# Reading the interface between a minibinder and a cyanobacterial SET domain-containing protein

The starting design is a helical minibinder of 89 residues, modelled against the strands and neighbouring loops of a SET domain-containing protein from Cyanophyceae.

The target, possibly a single domain of that protein: MALHQSSSTMAALPTATTPISSSIAQEPNQDNLQMTCTGSILVNDLDFTVFFTREAGFSRIELRRRSSGQRIAETFLSYDRNNSKGQAIWRGSVNDMADVTLVHLSNRPARVGDQVSVGYDGQWGRGTCR

The starting binder: SDEEKVELAEKLIKNIVENGKYDLLNEIMEIIHGADSEEAAKRIAKLIYEKGPIGSKLRNQAYSAYRYLKPAIPNDPEIIEIIKKIKKE

The two are predicted to dock like this:
């Protein structure tokens, strides 16, 4: 996906992910949806915030210690693939060793109210987008 | 198929338990996310739970899996009971 490397810019993209031609669904209009998806990975004492824009997708995540609120990591996520249910999978790395994975728990374009599942260091938590 | 996903998860769990391949934990959750039925996902979560001693990464993974499933089948007594048990640990 061309978006994997460009997600580092944090700039909002006005373009939807719809296909370019053939019998493809219409291109999304100038919807500039921006939302954050928050949740916890309780076993690891972590809260997460994922940042979504229509242009960049679920492109950035912050991890914070639940007990203190201290930000302990942040990284960019890149789209990887959809699973067999059509859920998008996004991936990144923290400190070059710890993988972060996000699964968008929907097969539709992202919208407010959607849920995500976030994995870090083998443990997972669910978040909600608003 | 869901049966193939359960079989793959069993092999990964066995590899984790017997060979210490804990880097495979994320692959199990990806299989759970991709399962077509909640029943198959629950079968995989239960396998993780049964093989994971208290305090292990597998036991923590089982908690994550059951917490993931609960919103989809909130009345399931197995999910409710196992979440309660793990929270007491």
């Amino acid at each position: 996906m061309a978006l994997h490397q460009s997600s580092s810019t944090m700039a909002a993209l006005p373009t939807a992910t719809t296909p370019i031609s053939s019998s493809i669904a219409q291109e999304p209009n100038q919807d500039n949806l921006q939302m954050t998806c928050t949740g916890s990975i309780l076993v690891n004492d972590l809260d997460f915030t994922v940042f979504f824009t229509r242009e960049a997708g679920f492109s950035r995540i912050e991890l914070r210690r639940r007990s203190s609120g201290q930000r302990i990591a942040e990284t960019f996520l890149s789209y990887d693939r959809n699973n067999s249910k059509g859920q998008a999978i996004w991936r990144g790395s923290v400190n070059d060793m710890a993988d972060v994975t996000l699964v968008h728990l929907s097969n539709r374009p992202a919208r407010v109210g959607d849920q995500v599942s976030v994995g870090y260091d083998g443990q997972w938590g669910r978040g909600t987008c608003r | 198929s869901d049966e193939e996903k359960v079989e793959l998860a069993e092999k990964l769990i066995k590899n984790i338990v017997e060979n210490g391949k804990y880097d495979l934990l994320n692959e199990i959750m990806e299989i759970i996310h991709g399962a077509d039925s909640e029943e198959a996902a629950k079968r995989i979560a239960k396998l993780i739970y049964e093989k994971g001693p208290i305090g292990s990464k597998l036991r923590n993974q089982a908690y994550s899996a059951y917490r993931y499933l609960k919103p989809a089948i909130p009345n399931d007594p197995e999910i409710i009971e196992i979440i309660k048990k793990i929270k007491k640990e």

Two binder helices make most of the contacts. On helix 2, N26, M29 and H33 gather around the target's W124, while E30 pairs with target arginines. On helix 4, S64 also meets that tryptophan, N60 and Y63 rest against target V43, and Y68 lies on target L105 and R126.

Every structure here, and every gain or loss in binding, is a computational estimate rather than a measurement. Each trial is compared with the baseline, the best design so far, and its substitutions are kept only if it becomes the new baseline.

## M29L and E30L

On binder helix 2, M29 leans on target W124, and E30 forms salt bridges with target R81 and R91. What happens when both become leucine?

Predicted affinity decreases, and the variant cannot be placed reliably on the target. Losing the charge pairing is a plausible cause, though a branched leucine may also fit the tryptophan less well than a flexible methionine.

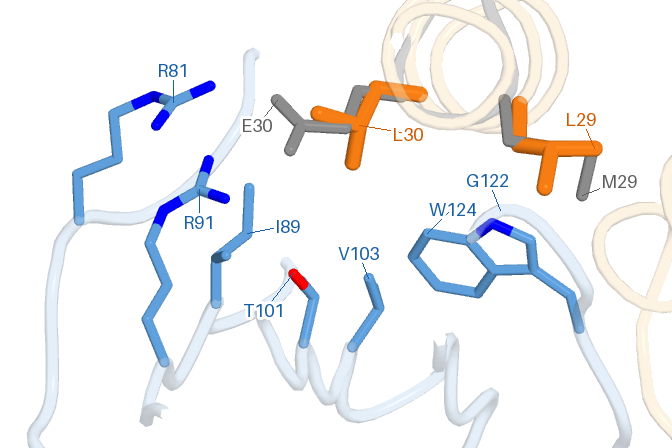
M29L and E30L are laid onto the baseline pose near target R81, R91 and W124, with old side chains gray, new ones orange and target residues blue. Throughout, dashed lines are the polar contacts of just the one model drawn; the text follows the consensus of the predictions, so the two can differ.

## H33W and A35F

The binder's H33 nestles against target V103, S117 and W124 and hydrogen-bonds to the serine. Its backbone, like that of loop residue A35, bonds to target K85. How do two large aromatics fare here?

The variant is a poorer predicted binder, with no dependable pose. Either ring could crowd the interface.

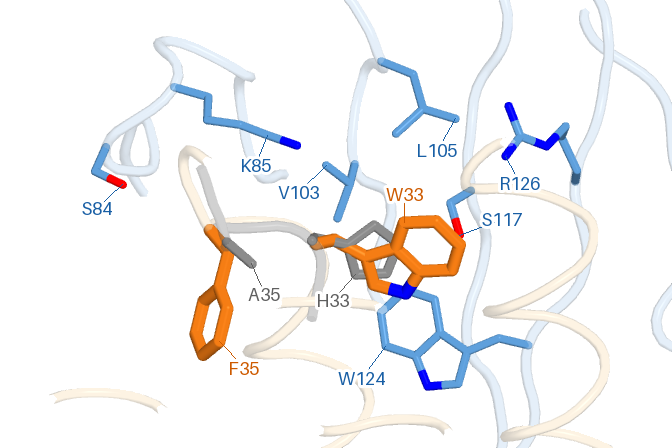
H33W and A35F are overlaid on the baseline pose near target K85, V103, S117 and W124.

## H33F and P71Q

H33F replaces the ring that bonds to target S117 with a nonpolar one, while P71Q changes a helix 4 proline that grazes target R126. Does this pair help?

It is predicted to impair binding, and the binder's placement becomes uncertain. Phenylalanine cannot supply histidine's side-chain hydrogen bond, which may matter, but P71Q could contribute too.

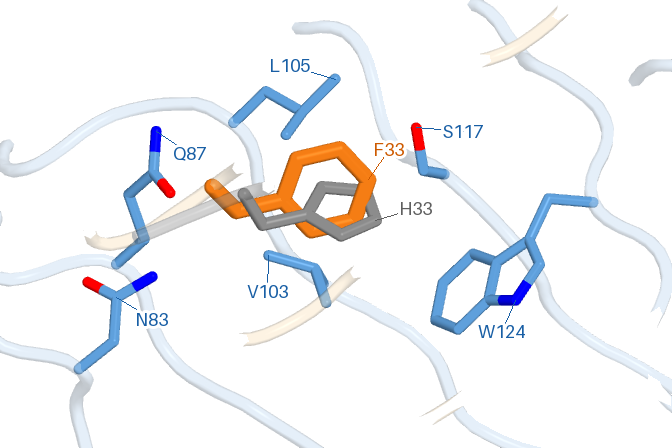
H33F is shown with target V103, S117 and W124.

## H33Y and S64L

Tyrosine brings a hydroxyl to the histidine's site by target S117. Leucine replaces S64 on helix 4, which hydrogen-bonds to target Q123 and the backbone of target W124. Which way does the prediction move?

The design is predicted to bind more weakly, and no clear pose emerges. Leucine gives up the serine's bonds and tyrosine needs extra room, so either could be responsible.

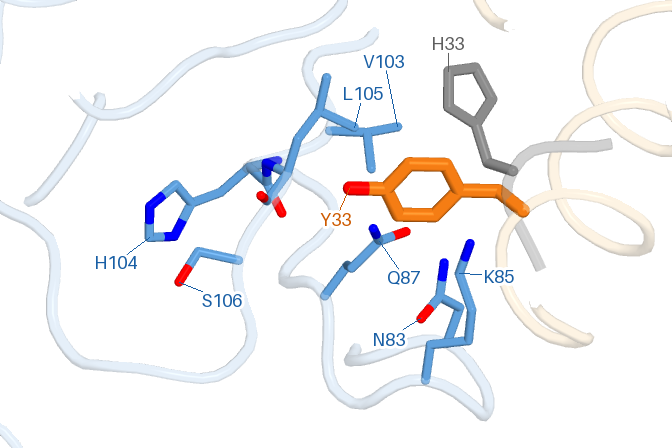
H33Y is superimposed on the baseline pose near target Q87, V103 and L105.

## A35V

A35, in the loop after binder helix 2, reaches target K85 through its backbone. What does a modest enlargement to valine do?

Predicted affinity falls, leaving no trustworthy model of the complex. The old contact does not involve the side chain, so it does not explain the result.

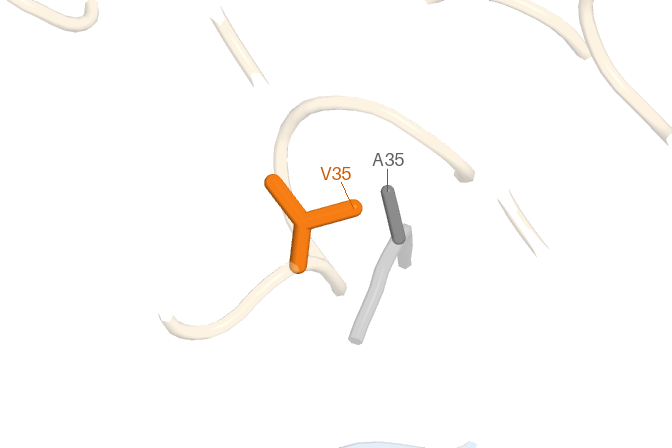
A35V is shown with no target residue close enough to draw.

## L25D

The binder's L25, on helix 2, only brushes target G122. Can so peripheral a position take an aspartate?

L25D makes a poorer predicted binder with an unresolved pose. Aspartate favors helices less than leucine does, and its charge may be unwelcome near target D121.

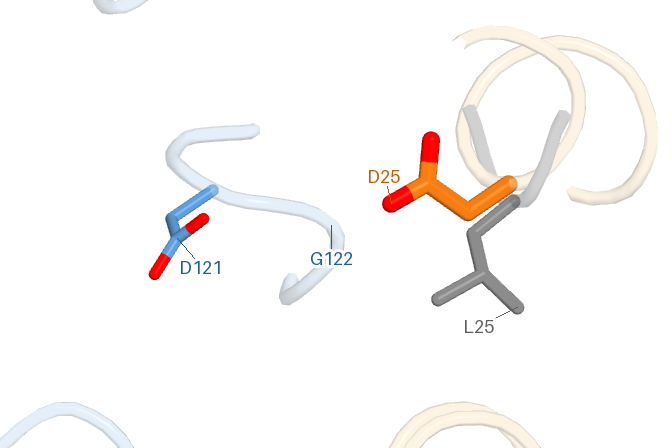
L25D appears beside target D121 and G122.

## Q61R

Q61 on binder helix 4 makes glancing contact with target G122 and Q123. Is a longer, positive side chain useful here?

Q61R is predicted to weaken binding. Arginine may be too bulky for this spot, but without a reliable pose that remains a guess.

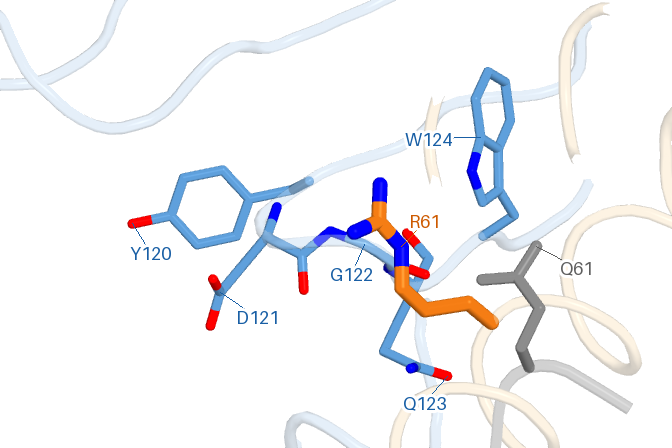
Q61R is laid onto the baseline pose beside target D121, G122 and Q123.

## A35Q and D36Y

In the binder's loop, A35 bonds through its backbone to target K85, and D36 skims target S84 and K85. What if both side chains grow?

Predicted affinity decreases, and the binder finds no convincing placement. The loop may accommodate the added bulk poorly. The starting design remains the baseline.

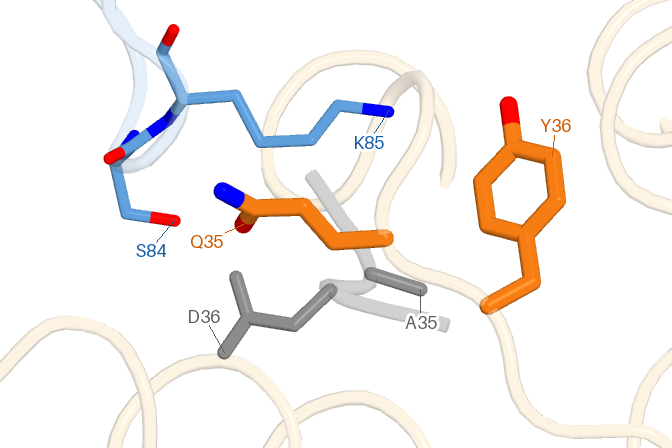
A35Q and D36Y are overlaid on the baseline pose near target S84 and K85.

## N60K and A72Y

On binder helix 4, N60 rests against target V43, while A72 has no consistent partner. What do lysine and tyrosine bring?

Predicted affinity increases greatly, and this variant becomes the baseline. K60 still meets target V43, and Y72 lightly touches target L105 and R126. On helix 2, N26 gains a hydrogen bond to the backbone of target G122, and E30 settles against target T101 and W124. The whole binder may be seated better, though neither substitution can be credited alone.

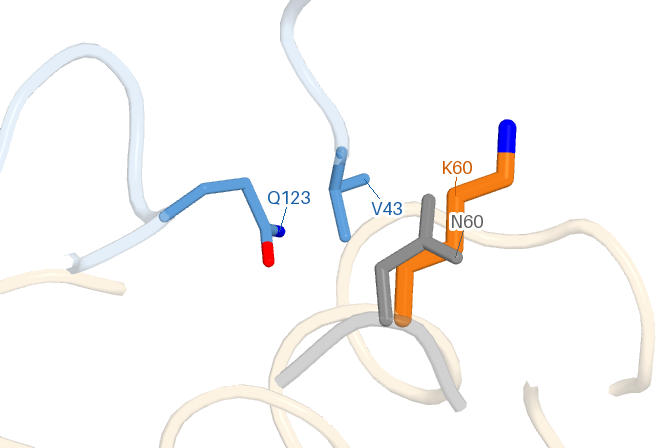
N60K is shown with target V43 and Q123.

## G34H and K57L

The backbone of G34, on binder helix 2, bonds to target S84. K57 on helix 4 forms a salt bridge with target D121 and bonds through its backbone to target Q123. How do histidine and leucine compare?

The variant is predicted to bind far more weakly and lacks a credible pose. Leucine cannot keep the salt bridge, and histidine may crowd the target's loop.

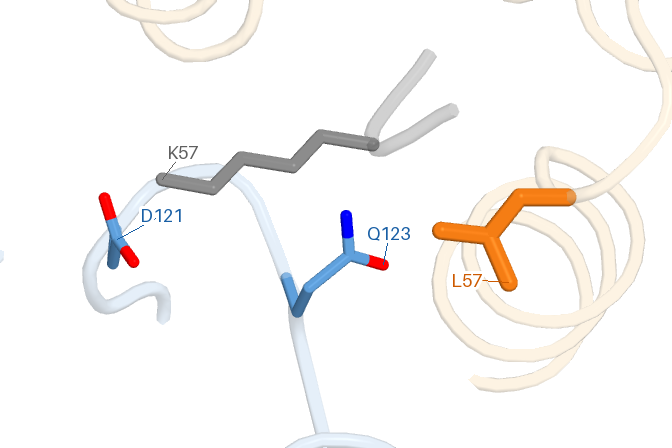
K57L is superimposed on the baseline pose near target D121 and Q123.

## N26E

N26 on binder helix 2 lies against target W124, hydrogen-bonding to it and to the backbone of target G122. Can glutamate do the same job?

Predicted affinity drops sharply, and the pose becomes uncertain. Glutamate lacks the amide's hydrogen-bond donor and would bring a negative charge near target D99, both likely drawbacks.

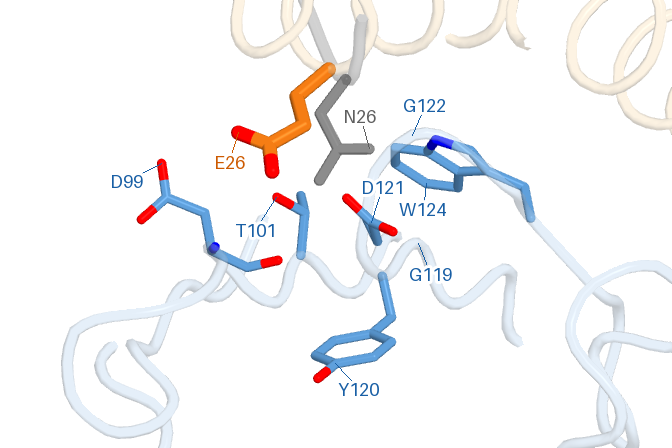
N26E is laid onto the baseline pose among target D99, T101, G122 and W124.

## H33T and D36L

H33T shrinks the side chain lying on target V103, S117 and W124, while D36L removes a loop charge that just reaches target S84 and K85. What is their joint effect?

The result is a much poorer predicted binder with no settled placement. Threonine is probably too short to replace histidine's contacts, although D36L may share the blame.

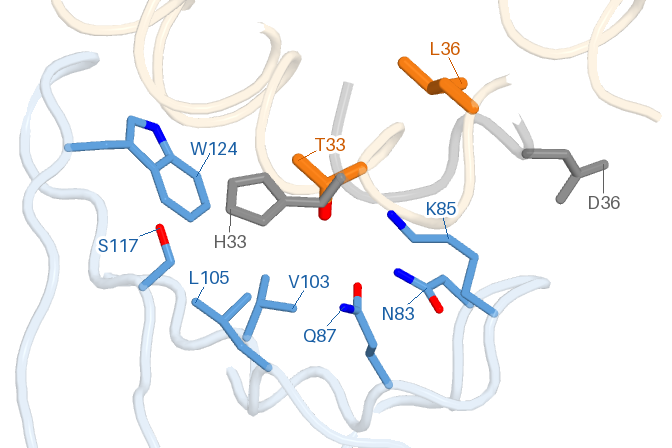
H33T and D36L are overlaid on the baseline pose near target K85, V103, S117 and W124.

## A35V and K57R

The binder's loop residue A35 now only grazes target K85, while K57 on helix 4 pairs with target D121. What happens when valine returns, this time alongside an arginine?

The pair is predicted to improve binding, and both substitutions join the baseline. V35 still grazes target K85, and R57 keeps the salt bridge and the backbone bond to target Q123. Arginine's broad charged group may engage the aspartate better, but the unchanged contacts offer no explanation. A35V was unfavorable alone on a different baseline, so its role here is unresolved.

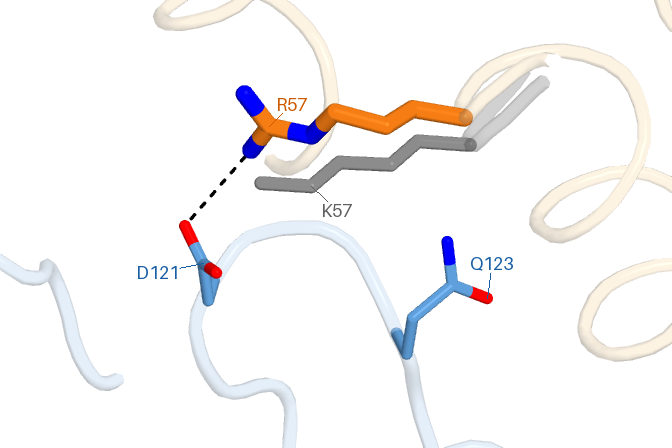
K57R appears with target D121 and Q123.

## R67S

R67 on binder helix 4 makes only faint contact with target L42. Does shortening it to serine matter?

Predicted affinity decreases steeply. S67 has no steady partner, and although Y72 now leans on target R126, N26 loses a bond to the backbone of target D99 and E30 its packing against target T101. These distant changes suggest that the arginine helps set how the binder sits.

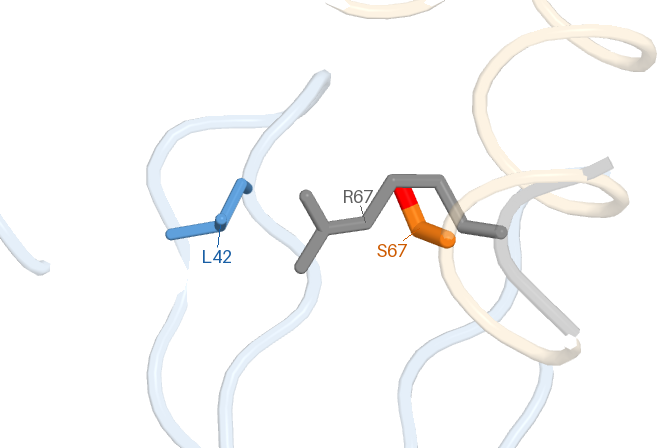
R67S is shown beside target L42.

## Q61S

In this baseline, Q61 on helix 4 hydrogen-bonds to the backbone of target G122, and its own backbone bonds to target Q123. Will a smaller polar residue serve?

The variant is predicted to bind more weakly. S61 bonds to both target residues, but R57 loses its backbone bond to target Q123. Since arginine also fared worse here, glutamine may offer a suitable intermediate reach.

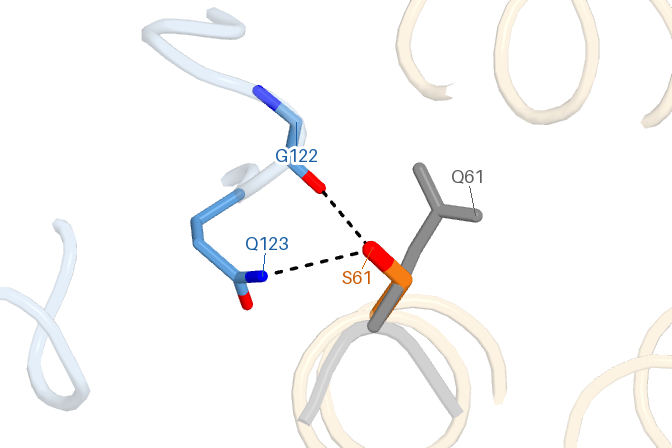
Q61S appears with target G122 and Q123.

## E30D

E30 on binder helix 2 pairs with target R91, hydrogen-bonds to target T101 and lies against that threonine and target W124. What follows from keeping the charge but removing one methylene?

E30D is predicted to impair binding severely, and no reliable pose remains. Charge alone seems insufficient: glutamate's length probably lets it reach the arginine while touching the strands beneath.

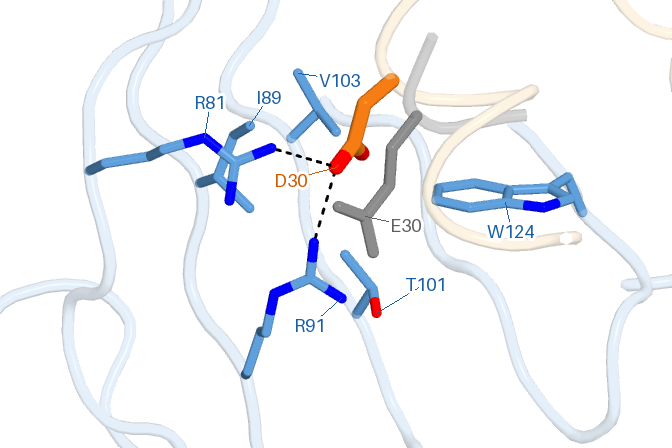
E30D is shown among target R81, R91, T101 and W124.

## G34D

At the end of binder helix 2, G34 holds target S84 through its backbone alone. How does an aspartate fare there?

The design is predicted to bind more tightly and becomes the baseline. D34 keeps the backbone bond, adds hydrogen bonds to the side chain and backbone of target S84, and rests against target N83, while K60 loses its packing on target V43. A short hydrogen-bond acceptor seems to suit this loop, perhaps better than the histidine tried with K57L.

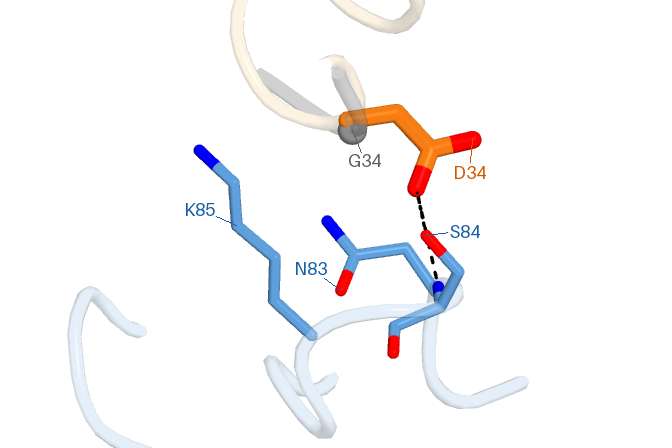
G34D appears beside target N83, S84 and K85.

## N26F and Y72N

N26 on binder helix 2 now hydrogen-bonds to target T101 and W124 and to the backbones of target D99 and G122. Y72 on helix 4 bonds to target R126. What if the first gains a ring and the second loses one?

Predicted affinity decreases greatly, so neither substitution is kept. F26 spreads over the same patch, plus target G119 and Y120, without the hydrogen bonds, while N72 still bonds to target R126. The binder's K60 regains target V43, but its L25, E30 and D34 each lose some packing. The lost polar network is the likelier cause, though a cost from Y72N cannot be excluded.

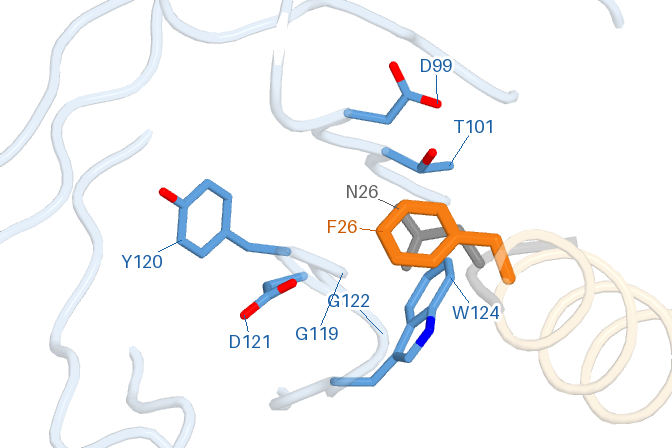
N26F is shown among target D99, T101, G119, Y120, G122 and W124.

## The resulting design

The best design carries G34D, A35V, K57R, N60K and A72Y. It is a far better predicted binder than the start, and its interface is modelled with confidence.

Its sequence: SDEEKVELAEKLIKNIVENGKYDLLNEIMEIIHDVDSEEAAKRIAKLIYEKGPIGSRLRKQAYSAYRYLKPYIPNDPEIIEIIKKIKKE

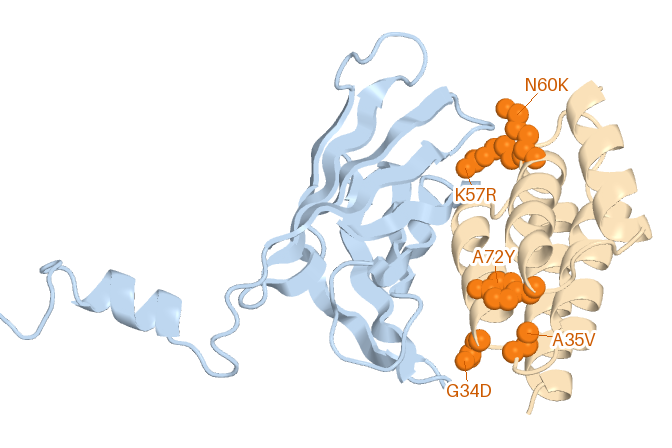
The final complex shows the target in pale blue and the binder in pale orange, with side chains that differ from the start as orange spheres.

## What this target wants from a binder

The predictions favor a largely polar cluster around target W124, formed by the binder's N26, M29, E30, H33 and S64. Position 26 suits a small amide that both donates and accepts hydrogen bonds, and position 30 an acid long enough to reach target R91. Histidine at 33 and serine at 64 appear worth keeping, though they were only changed alongside other residues.

Around this center, the predictions favor aspartate at 34 for target S84, a positive side chain at 57 for target D121, glutamine at 61 and the K60 and Y72 pair. They also favor retaining the binder's L25 and R67, however light their contacts looked.

They argue against trading hydrogen bonds or salt bridges for hydrophobic bulk, placing acids at binder positions 25 or 26, and shortening the side chains at 30, 61 or 67.